# A minibinder for a YwqK family antitoxin

The target was the toxin-antitoxin system YwqK family antitoxin from Sulfurimonas sp.

Target sequence: MNKKNIISSYPSKNIQIETYQEGDTLVTKFYYDTKNAYVKELTKEKDGTKDVKHFNVDGVLSKQEFFVDGKRHGIETRYLVSKAEKTVKSTKTYHEGKLHGECITYNALGGIIKQEFFVHGKREEKES

Starting binder sequence: MEYIYKFPKNISEEDAEKIARLLLKAFKKGEDLDEETLKKNGISKKEIEEYFPFNKENGKYSLKQ

Modelled complex:
Amino acid sequence: MNKKNIISSYPSKNIQIETYQEGDTLVTKFYYDTKNAYVKELTKEKDGTKDVKHFNVDGVLSKQEFFVDGKRHGIETRYLVSKAEKTVKSTKTYHEGKLHGECITYNALGGIIKQEFFVHGKREEKES
Amino acid sequence: MEYIYKFPKNISEEDAEKIARLLLKAFKKGEDLDEETLKKNGISKKEIEEYFPFNKENGKYSLKQ
Repeated sequence: MNKKNIISSYPSKNIQIETYQEGDTLVTKFYYDTKNAYVKELTKEKDGTKDVKHFNVDGVLSKQEFFVDGKRHGIETRYLVSKAEKTVKSTKTYHEGKLHGECITYNALGGIIKQEFFVHGKREEKES
Repeated sequence: MEYIYKFPKNISEEDAEKIARLLLKAFKKGEDLDEETLKKNGISKKEIEEYFPFNKENGKYSLKQ
């Protein structure tokens, strides 16, 4: 059974941040100050990578992002939290902390509103 | 486990979250959170004295309350 470490508590005495080891993964939970201890942010760290999930006050996933060696990496996804279903609002692609790849914004029906492409933080222009 | 830090009731939500994250980072390193780190993250000296009234030693703040 993995030892949990309580890092901080709200004035209400509700836990704010706790962390514990789960196998080779360090798990960190950041809570809202609520009676039911809803998770605001869940971080899983392994071998220099971080997977960070963000939730609204109702426990609905709002954003997921990744880091490698402390720098943004891979696909950051933002969700429409007003829907019962998980609906992607936008994605951004990062490499070594900079935008690199596709960045897409969607409407509520899944159609693309905006699509950009970046190379090392610089937006590429499409041919007209 | 013993609480590392319990925030005063008058702390802003923004400052509480910022300090909690700095405490977590220090905890992972086995270190105390220092004043210089707090200042670099926008916590003024006056706020540091208000938030950590009992735990200052040589510019470092205990993770244990």

Nothing was measured in the laboratory: all structures and effects on binding are computed predictions.

## Tyr5Phe + Lys6Glu + Phe27Leu

Tyr5Phe + Lys6Glu + Phe27Leu was a predicted loss against the starting binder, which remained the template, the best design so far. Originally, binder Tyr5 formed a backbone hydrogen bond with target Ser9, binder Lys6 faced the like charge of target Lys13, and binder Phe27 rested against target Asn5, Ile7 and Thr19. The variant could not be placed reliably, so its contacts offered no explanation.

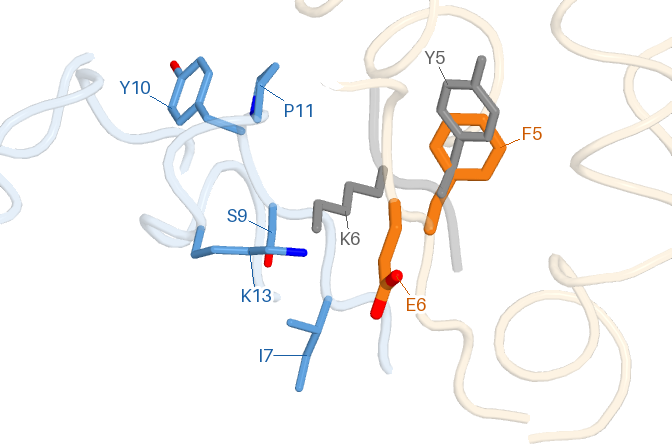
Tyr5Phe and Lys6Glu near target Ile7, Ser9 and Lys13, with old side chains gray, new ones orange and target residues blue. Only one of the repeated predictions is pictured each time, with dashes for its possible hydrogen bonds; the text follows the consensus of the predictions, so the two can differ.

## Phe7Met

With Phe7Met, predicted binding went up. In this binder loop, phenylalanine had leaned on target Pro11. Methionine kept that contact and added a backbone hydrogen bond to target Ser9, while binder Tyr5 gained one to target Ile7. The slimmer, flexible side chain probably let the loop pair more closely with the target's strand. The variant became the template.

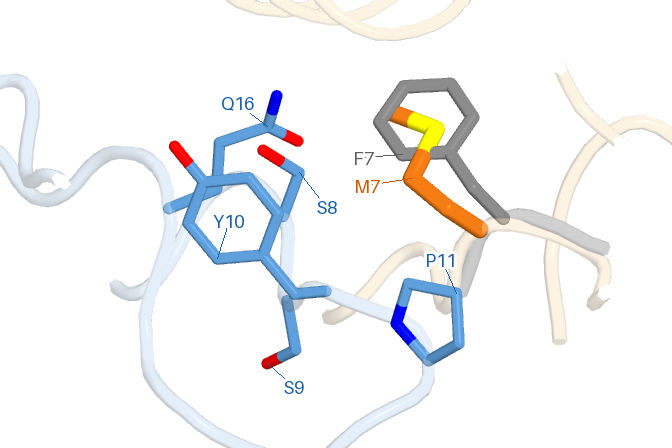
Phe7Met beside target Ser9, Tyr10 and Pro11.

## Glu17Tyr

Glu17Tyr probably impaired binding, according to the model. On the binder's first helix, glutamate had lain against target Phe30 and formed a salt bridge with target Lys40. Tyrosine still met Phe30 and hydrogen-bonded to target Glu41, but the bridge disappeared, as did the contact of binder Leu24 with target Ile7. A neutral hydrogen bond apparently made a poor replacement for the charge pair.

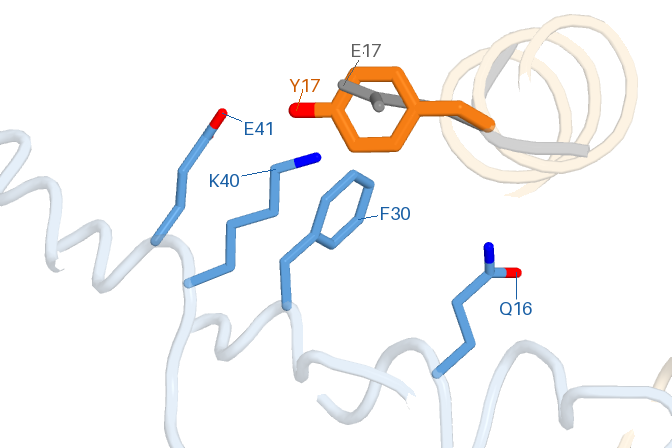
Glu17Tyr among target Phe30, Lys40 and Glu41.

## Tyr5Asn + Ala20Gly + Phe27Tyr

For the Tyr5Asn + Ala20Gly + Phe27Tyr variant, predicted binding strength shrank sharply. The substitutions affected the binder's strand-pairing loop, the helix alanine against target Gln16 and Ile17, and the ring over target Asn5, Ile7 and Thr19. No dependable complex emerged, and the three effects could not be separated.

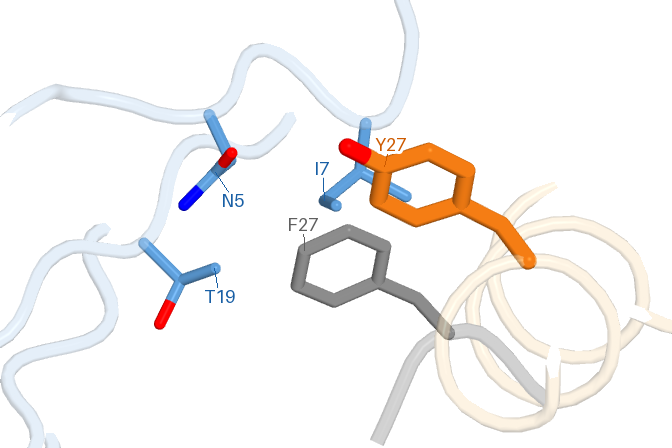
Phe27Tyr laid onto the earlier design's pose, near target Asn5, Ile7 and Thr19.

## Tyr5Asn + Leu22Met + Asp34Thr

Tyr5Asn + Leu22Met + Asp34Thr counted as a predicted setback. Binder Leu22, in the first helix, and Asp34, in a loop, had no lasting target contacts, whereas Tyr5 paired with the target's backbone. This drew suspicion to position 5, although the variant's placement was too uncertain to confirm it.

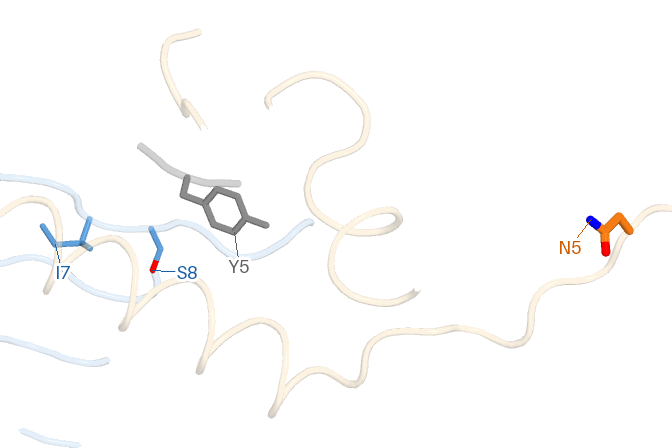
Tyr5Asn laid onto the earlier design's pose, beside target Ile7 and Ser8.

## Lys6Glu + Ala20Gly + Phe27Tyr

When Lys6Glu + Ala20Gly + Phe27Tyr was introduced, modelled binding rose. Binder Glu6 turned a like-charge encounter with target Lys13 into a salt bridge. Binder Tyr27 preserved the ring's contacts and added a hydrogen bond to target Asn5. Binder Gly20 only grazed the target, and the backbone of nearby binder Ala16 gained a hydrogen bond to target Gln16, perhaps because the helix could settle closer. Binder Leu24 lost contact with target Ile7 and Thr19.

All three substitutions entered the template. Each had already appeared in an unsuccessful combination, showing how a joint result can mislead about its parts.

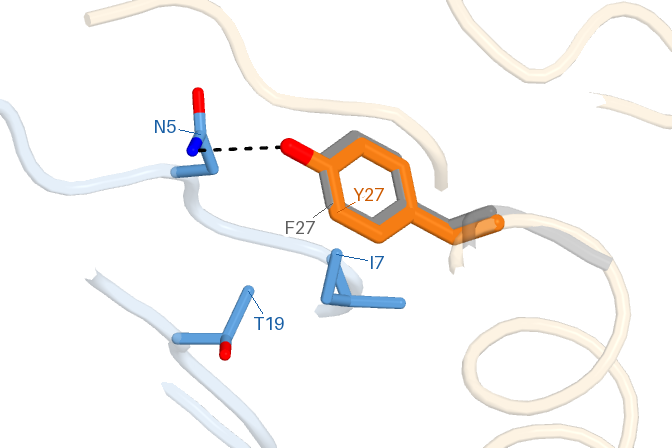
Phe27Tyr against target Asn5, Ile7 and Thr19.

## Ser62Val

Ser62Val made essentially no difference to predicted binding. Neither side chain, on the binder's second strand, engaged the target persistently. The template kept serine.

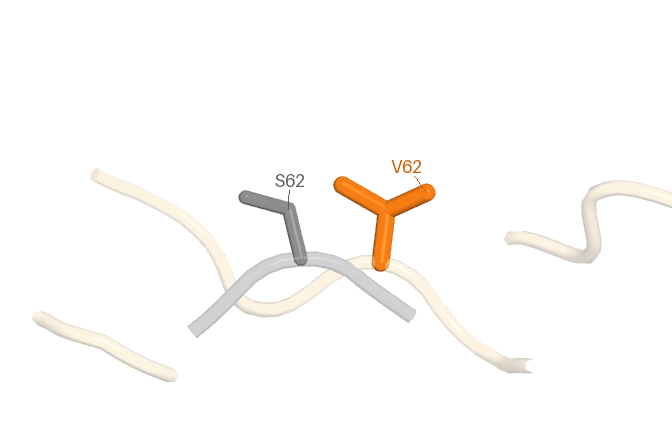
Ser62Val, with no target residue close enough to be drawn.

## Met7Ile + Leu23Ala + Leu24Pro

For Met7Ile + Leu23Ala + Leu24Pro, computed binding strength fell steeply. Binder Met7 had engaged target Ser9, Tyr10 and Pro11. In the binder's helix, Leu23 had been peripheral, while Leu24 lay against target Ile17 and Thr28. The model found no convincing arrangement for the variant. Proline lacks the amide hydrogen that a helix relies on, making Leu24Pro a plausible but unproven cause.

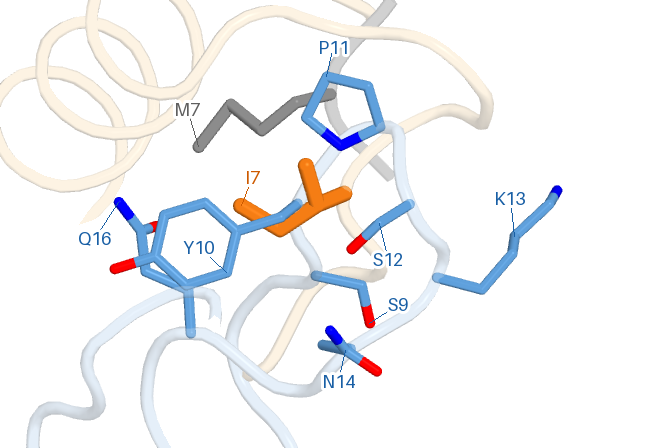
Met7Ile laid onto the earlier design's pose, near target Ser9, Tyr10, Pro11 and Gln16.

## Tyr5Asn

Tyr5Asn alone was a major predicted loss. The backbone of binder Tyr5 had bonded to target Ile7 and Ser9, and the variant had no reliable docking position. Asparagine can form the same backbone bonds, so these contacts did not explain the result. Tyrosine may have helped support the loop in this particular template.

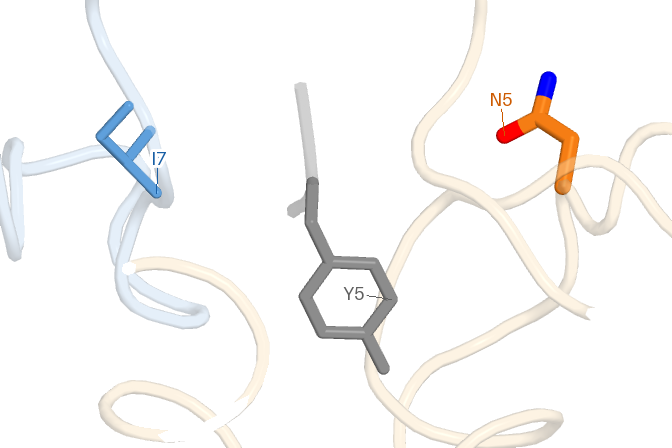
Tyr5Asn laid onto the earlier design's pose, beside target Ile7.

## Met1Arg + Ile4Arg + Tyr27Lys

With Met1Arg + Ile4Arg + Tyr27Lys, predicted binding dropped heavily. Binder Met1 and Ile4 had brushed the target around Ile6, and binder Tyr27 had covered target Ile7 and Thr19 while bonding to Asn5. The new complex was unresolved, but three positive side chains were probably ill suited to this partly hydrophobic surface.

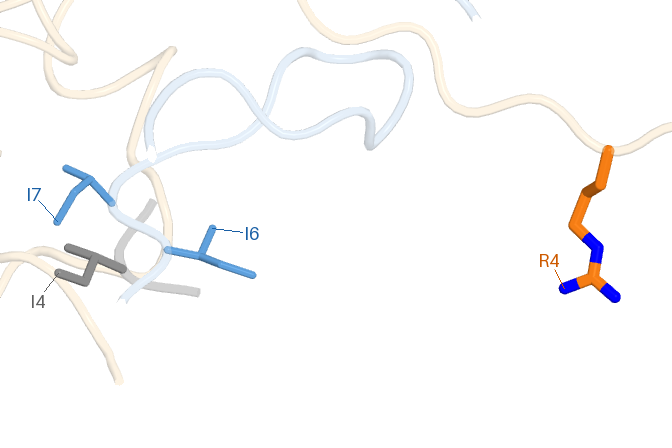
Ile4Arg laid onto the earlier design's pose, near target Ile6 and Ile7.

## Ala16Leu

Ala16Leu was predicted to impair binding severely. Binder Ala16 sat close enough for its backbone to hydrogen-bond with target Gln16. With leucine, no trustworthy binding geometry appeared. The likeliest reading was that the larger side chain had too little room.

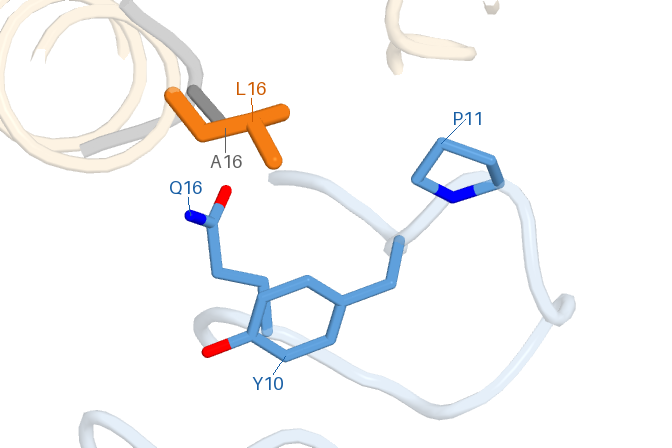
Ala16Leu near target Tyr10, Pro11 and Gln16.

## Glu6Arg + Met7Phe + Ala16Pro

For the Glu6Arg + Met7Phe + Ala16Pro variant, modelled binding strength declined greatly. Its placement was uncertain, but each substitution carried a risk. Binder Arg6 restored a positive charge opposite target Lys13, Phe7 reversed an earlier gain, and Pro16 could distort the binder's helix where it bonded to target Gln16.

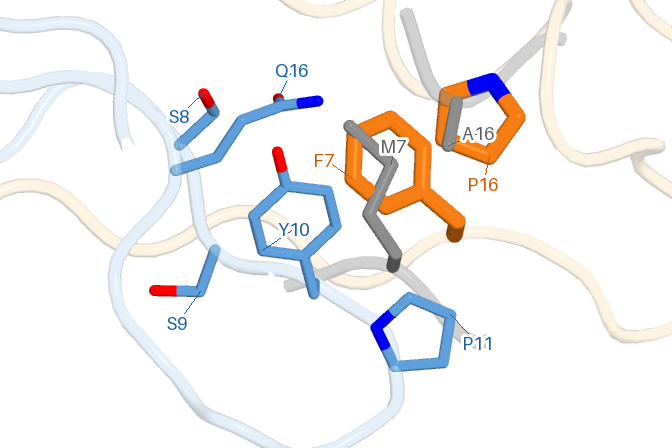
Met7Phe and Ala16Pro near target Ser9, Pro11 and Gln16.

## Ile4Trp + Lys9Trp + Lys28Trp

Ile4Trp + Lys9Trp + Lys28Trp amounted to a loss in predicted binding. Where isoleucine had made only light contact, binder Trp4 pressed against target Ile6 and hydrogen-bonded to target Ser9. Binder Trp9, like the lysine before it, merely skimmed target Pro11. Binder Trp28 reached target Thr28 and Lys50 but gave up the salt bridge to target Glu45. The added aromatic surface may not have repaid that loss.

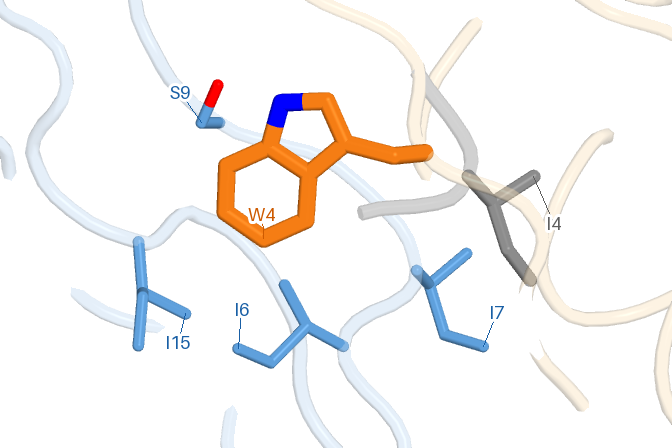
Ile4Trp beside target Ile6, Ile7 and Ser9.

## Ile4Thr + Leu23Phe + Tyr27His

On making Ile4Thr + Leu23Phe + Tyr27His, computed binding went down. Binder Thr4 gained a hydrogen bond to the backbone of target Ile6, and binder position 23 stayed marginal. Binder His27 still met target Asn5 and Ile7, but lost the hydrogen bond to Asn5 and the contact with Thr19. Its shorter reach possibly outweighed the gains, which included new contacts by binder Tyr5 and Leu24.

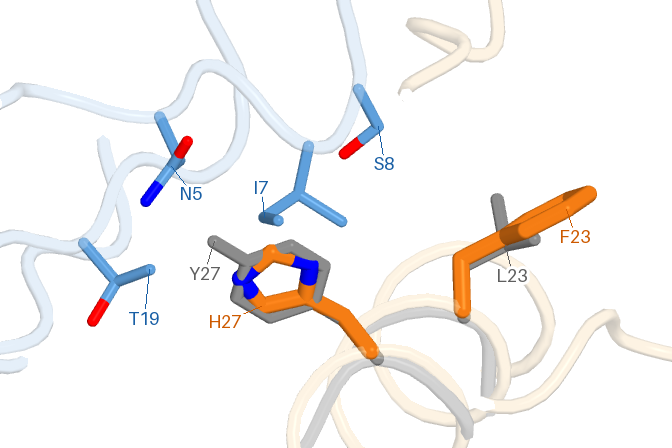
Tyr27His and Leu23Phe near target Asn5, Ile7, Ser8 and Thr19.

## Glu47Met + Pro53Lys + Asn58Lys

Glu47Met + Pro53Lys + Asn58Lys probably improved binding, by the model's estimate. These positions, in the binder's third helix, first strand and a loop, made no sustained target contact before or after. Elsewhere, binder Tyr3 gained a hydrogen bond to the backbone of target Lys13. Any benefit was presumably indirect, perhaps through the binder's fold. The variant became the template.

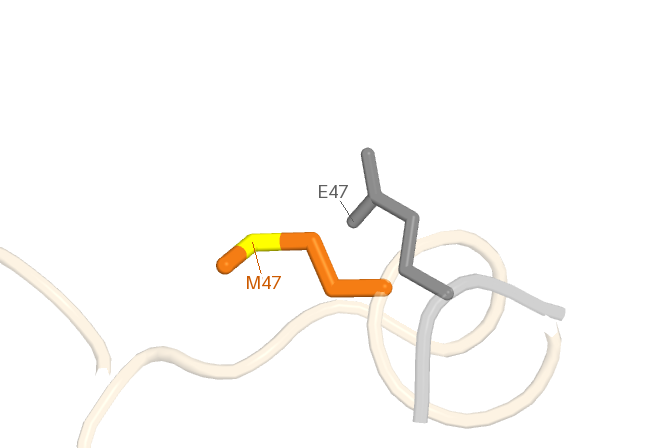
Glu47Met, with the old binder laid onto the new pose and no target residue close enough to be drawn.

## Tyr3Leu + Ile4Leu + Tyr5Leu

For Tyr3Leu + Ile4Leu + Tyr5Leu, predicted binding strength diminished. Binder Leu3 lost the tyrosine's contacts with target Ile6, Ser9 and Lys13, and binder Leu4 lost the backbone bond to target Ile6. Binder Leu5 lay against target Ile6 and Ile7 and still paired with Ser9, but no longer with Ile7. Hydrophobic contact apparently could not make up for the frayed backbone pairing.

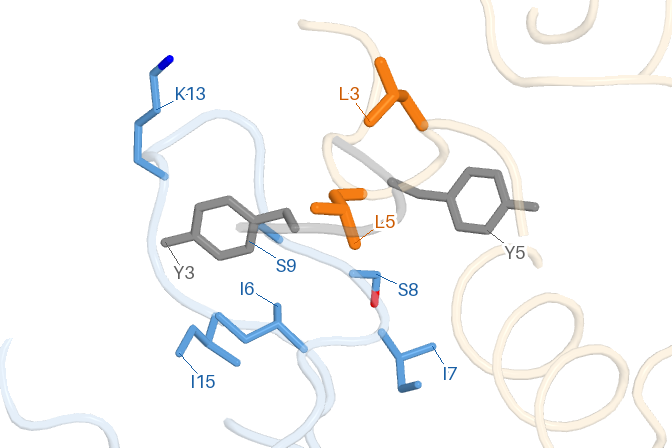
Tyr5Leu and Tyr3Leu near target Ile6, Ile7, Ser9 and Lys13.

## Tyr5Asn + Lys25Glu + Glu50Lys

Tyr5Asn + Lys25Glu + Glu50Lys was a predicted gain. Binder Asn5 retained the backbone pairing with target Ile7 and Ser9, added a hydrogen bond to the Ile7 backbone, and nestled against target Ser8. Binder Leu24 and Lys28 gained contacts with target Ile7 and Leu26, respectively, while binder Met1 and Tyr3 loosened their hold. The two charge reversals, both in binder helices, formed no stable target contacts.

Tyr5Asn had fared badly on earlier templates, even alone. Its effect therefore seemed to depend on the surrounding sequence, possibly on these charge reversals or the preceding distant substitutions. All three were carried forward.

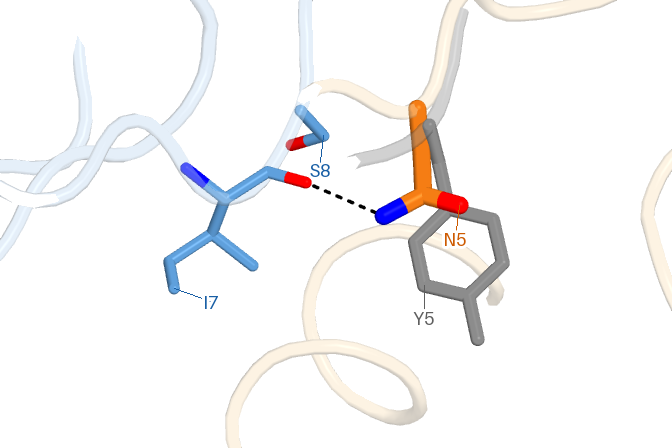
Tyr5Asn beside target Ile7 and Ser8.

## Met7Phe + Tyr27Leu + Lys28Arg

With Met7Phe + Tyr27Leu + Lys28Arg, modelled binding fell markedly. Binder Phe7 touched target Ser8, Pro11 and Gln16, but lacked the backbone bond to Ser9, as it had in the starting design. Binder Leu27 kept target Ile7 while losing Asn5 and Thr19. Binder Arg28 preserved the bridge to target Glu45 and traded contact with Leu26 for a hydrogen bond to Thr28. The first two substitutions seemed the likelier causes.

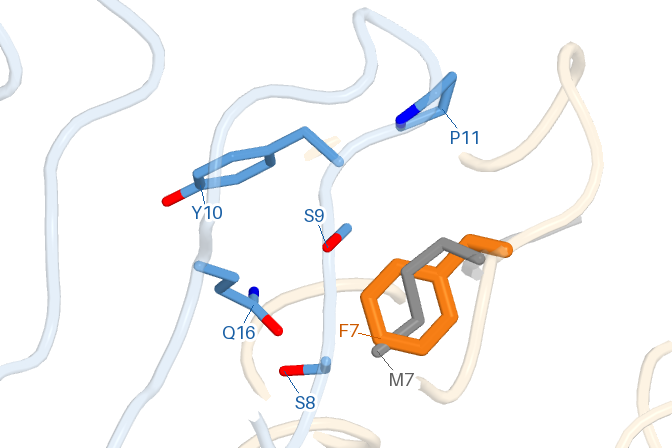
Met7Phe among target Ser8, Ser9, Pro11 and Gln16.

## Tyr3Ile + Met7Ser + Leu24Ser

Tyr3Ile + Met7Ser + Leu24Ser was expected to weaken binding greatly. Binder Tyr3 was by then peripheral, but binder Met7 covered target Tyr10 and Pro11, and binder Leu24 covered target Ile7, Ile17 and Thr28. The variant could not be docked with any certainty. Small, polar serines probably left both patches unfilled.

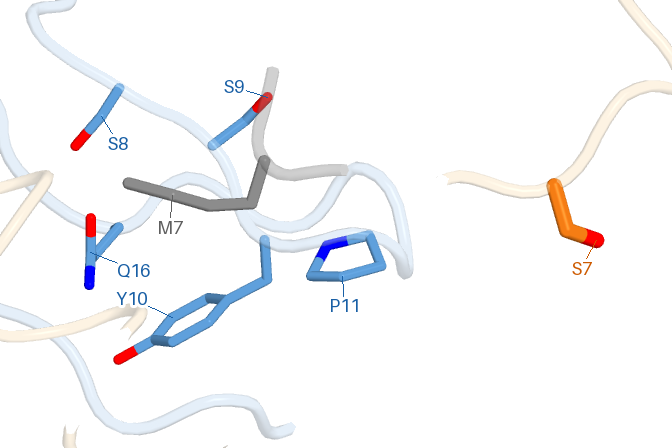
Met7Ser laid onto the earlier design's pose, near target Ser9, Tyr10 and Pro11.

## The final design

The best design was the template formed by Tyr5Asn + Lys25Glu + Glu50Lys. It also carried Lys6Glu, Phe7Met, Ala20Gly, Phe27Tyr, Glu47Met, Pro53Lys and Asn58Lys. Its predicted binding far exceeded that of the starting binder, and its interface was modelled with confidence.

Final binder sequence: MEYINEMPKNISEEDAEKIGRLLLEAYKKGEDLDEETLKKNGISKKMIEKYFKFNKEKGKYSLKQ

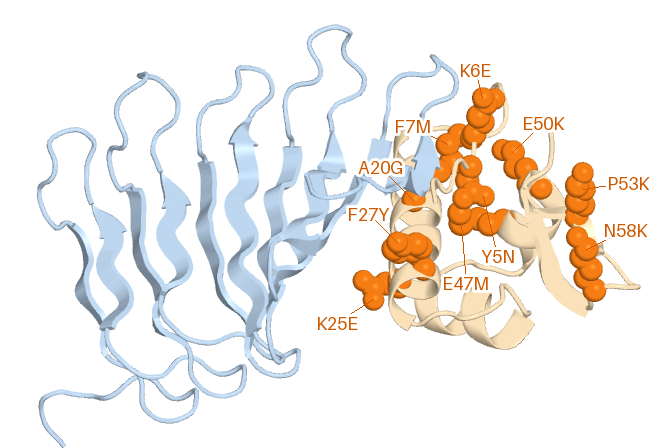
The final complex, with the target pale blue, the binder pale orange and side chains that differ from the start as orange spheres.

## What the target wants from a binder

The predictions favored a binder loop that paired its backbone with target Ile7 and Ser9. Binder position 5 accepted tyrosine or, in the later sequence context, asparagine. Position 6 suited an acid facing target Lys13, and position 7 a flexible methionine against target Tyr10 and Pro11.

Along the binder's first helix, they favored small residues at 16 and 20, leucine at 24 over target Ile7, Ile17 and Thr28, and tyrosine at 27 reaching target Asn5 and Thr19. Complementary charges completed the interface: binder Glu17, Arg21 and Lys28 paired with target Lys40, Glu41 and Glu45, respectively.

The predictions disfavored bulk at binder position 16, phenylalanine at 7 and aromatic replacements for the salt bridges. Variants with proline in the helix, serine at the hydrophobic anchors, or leucine, histidine or lysine at 27 also fared poorly, although those substitutions were tested only in combination.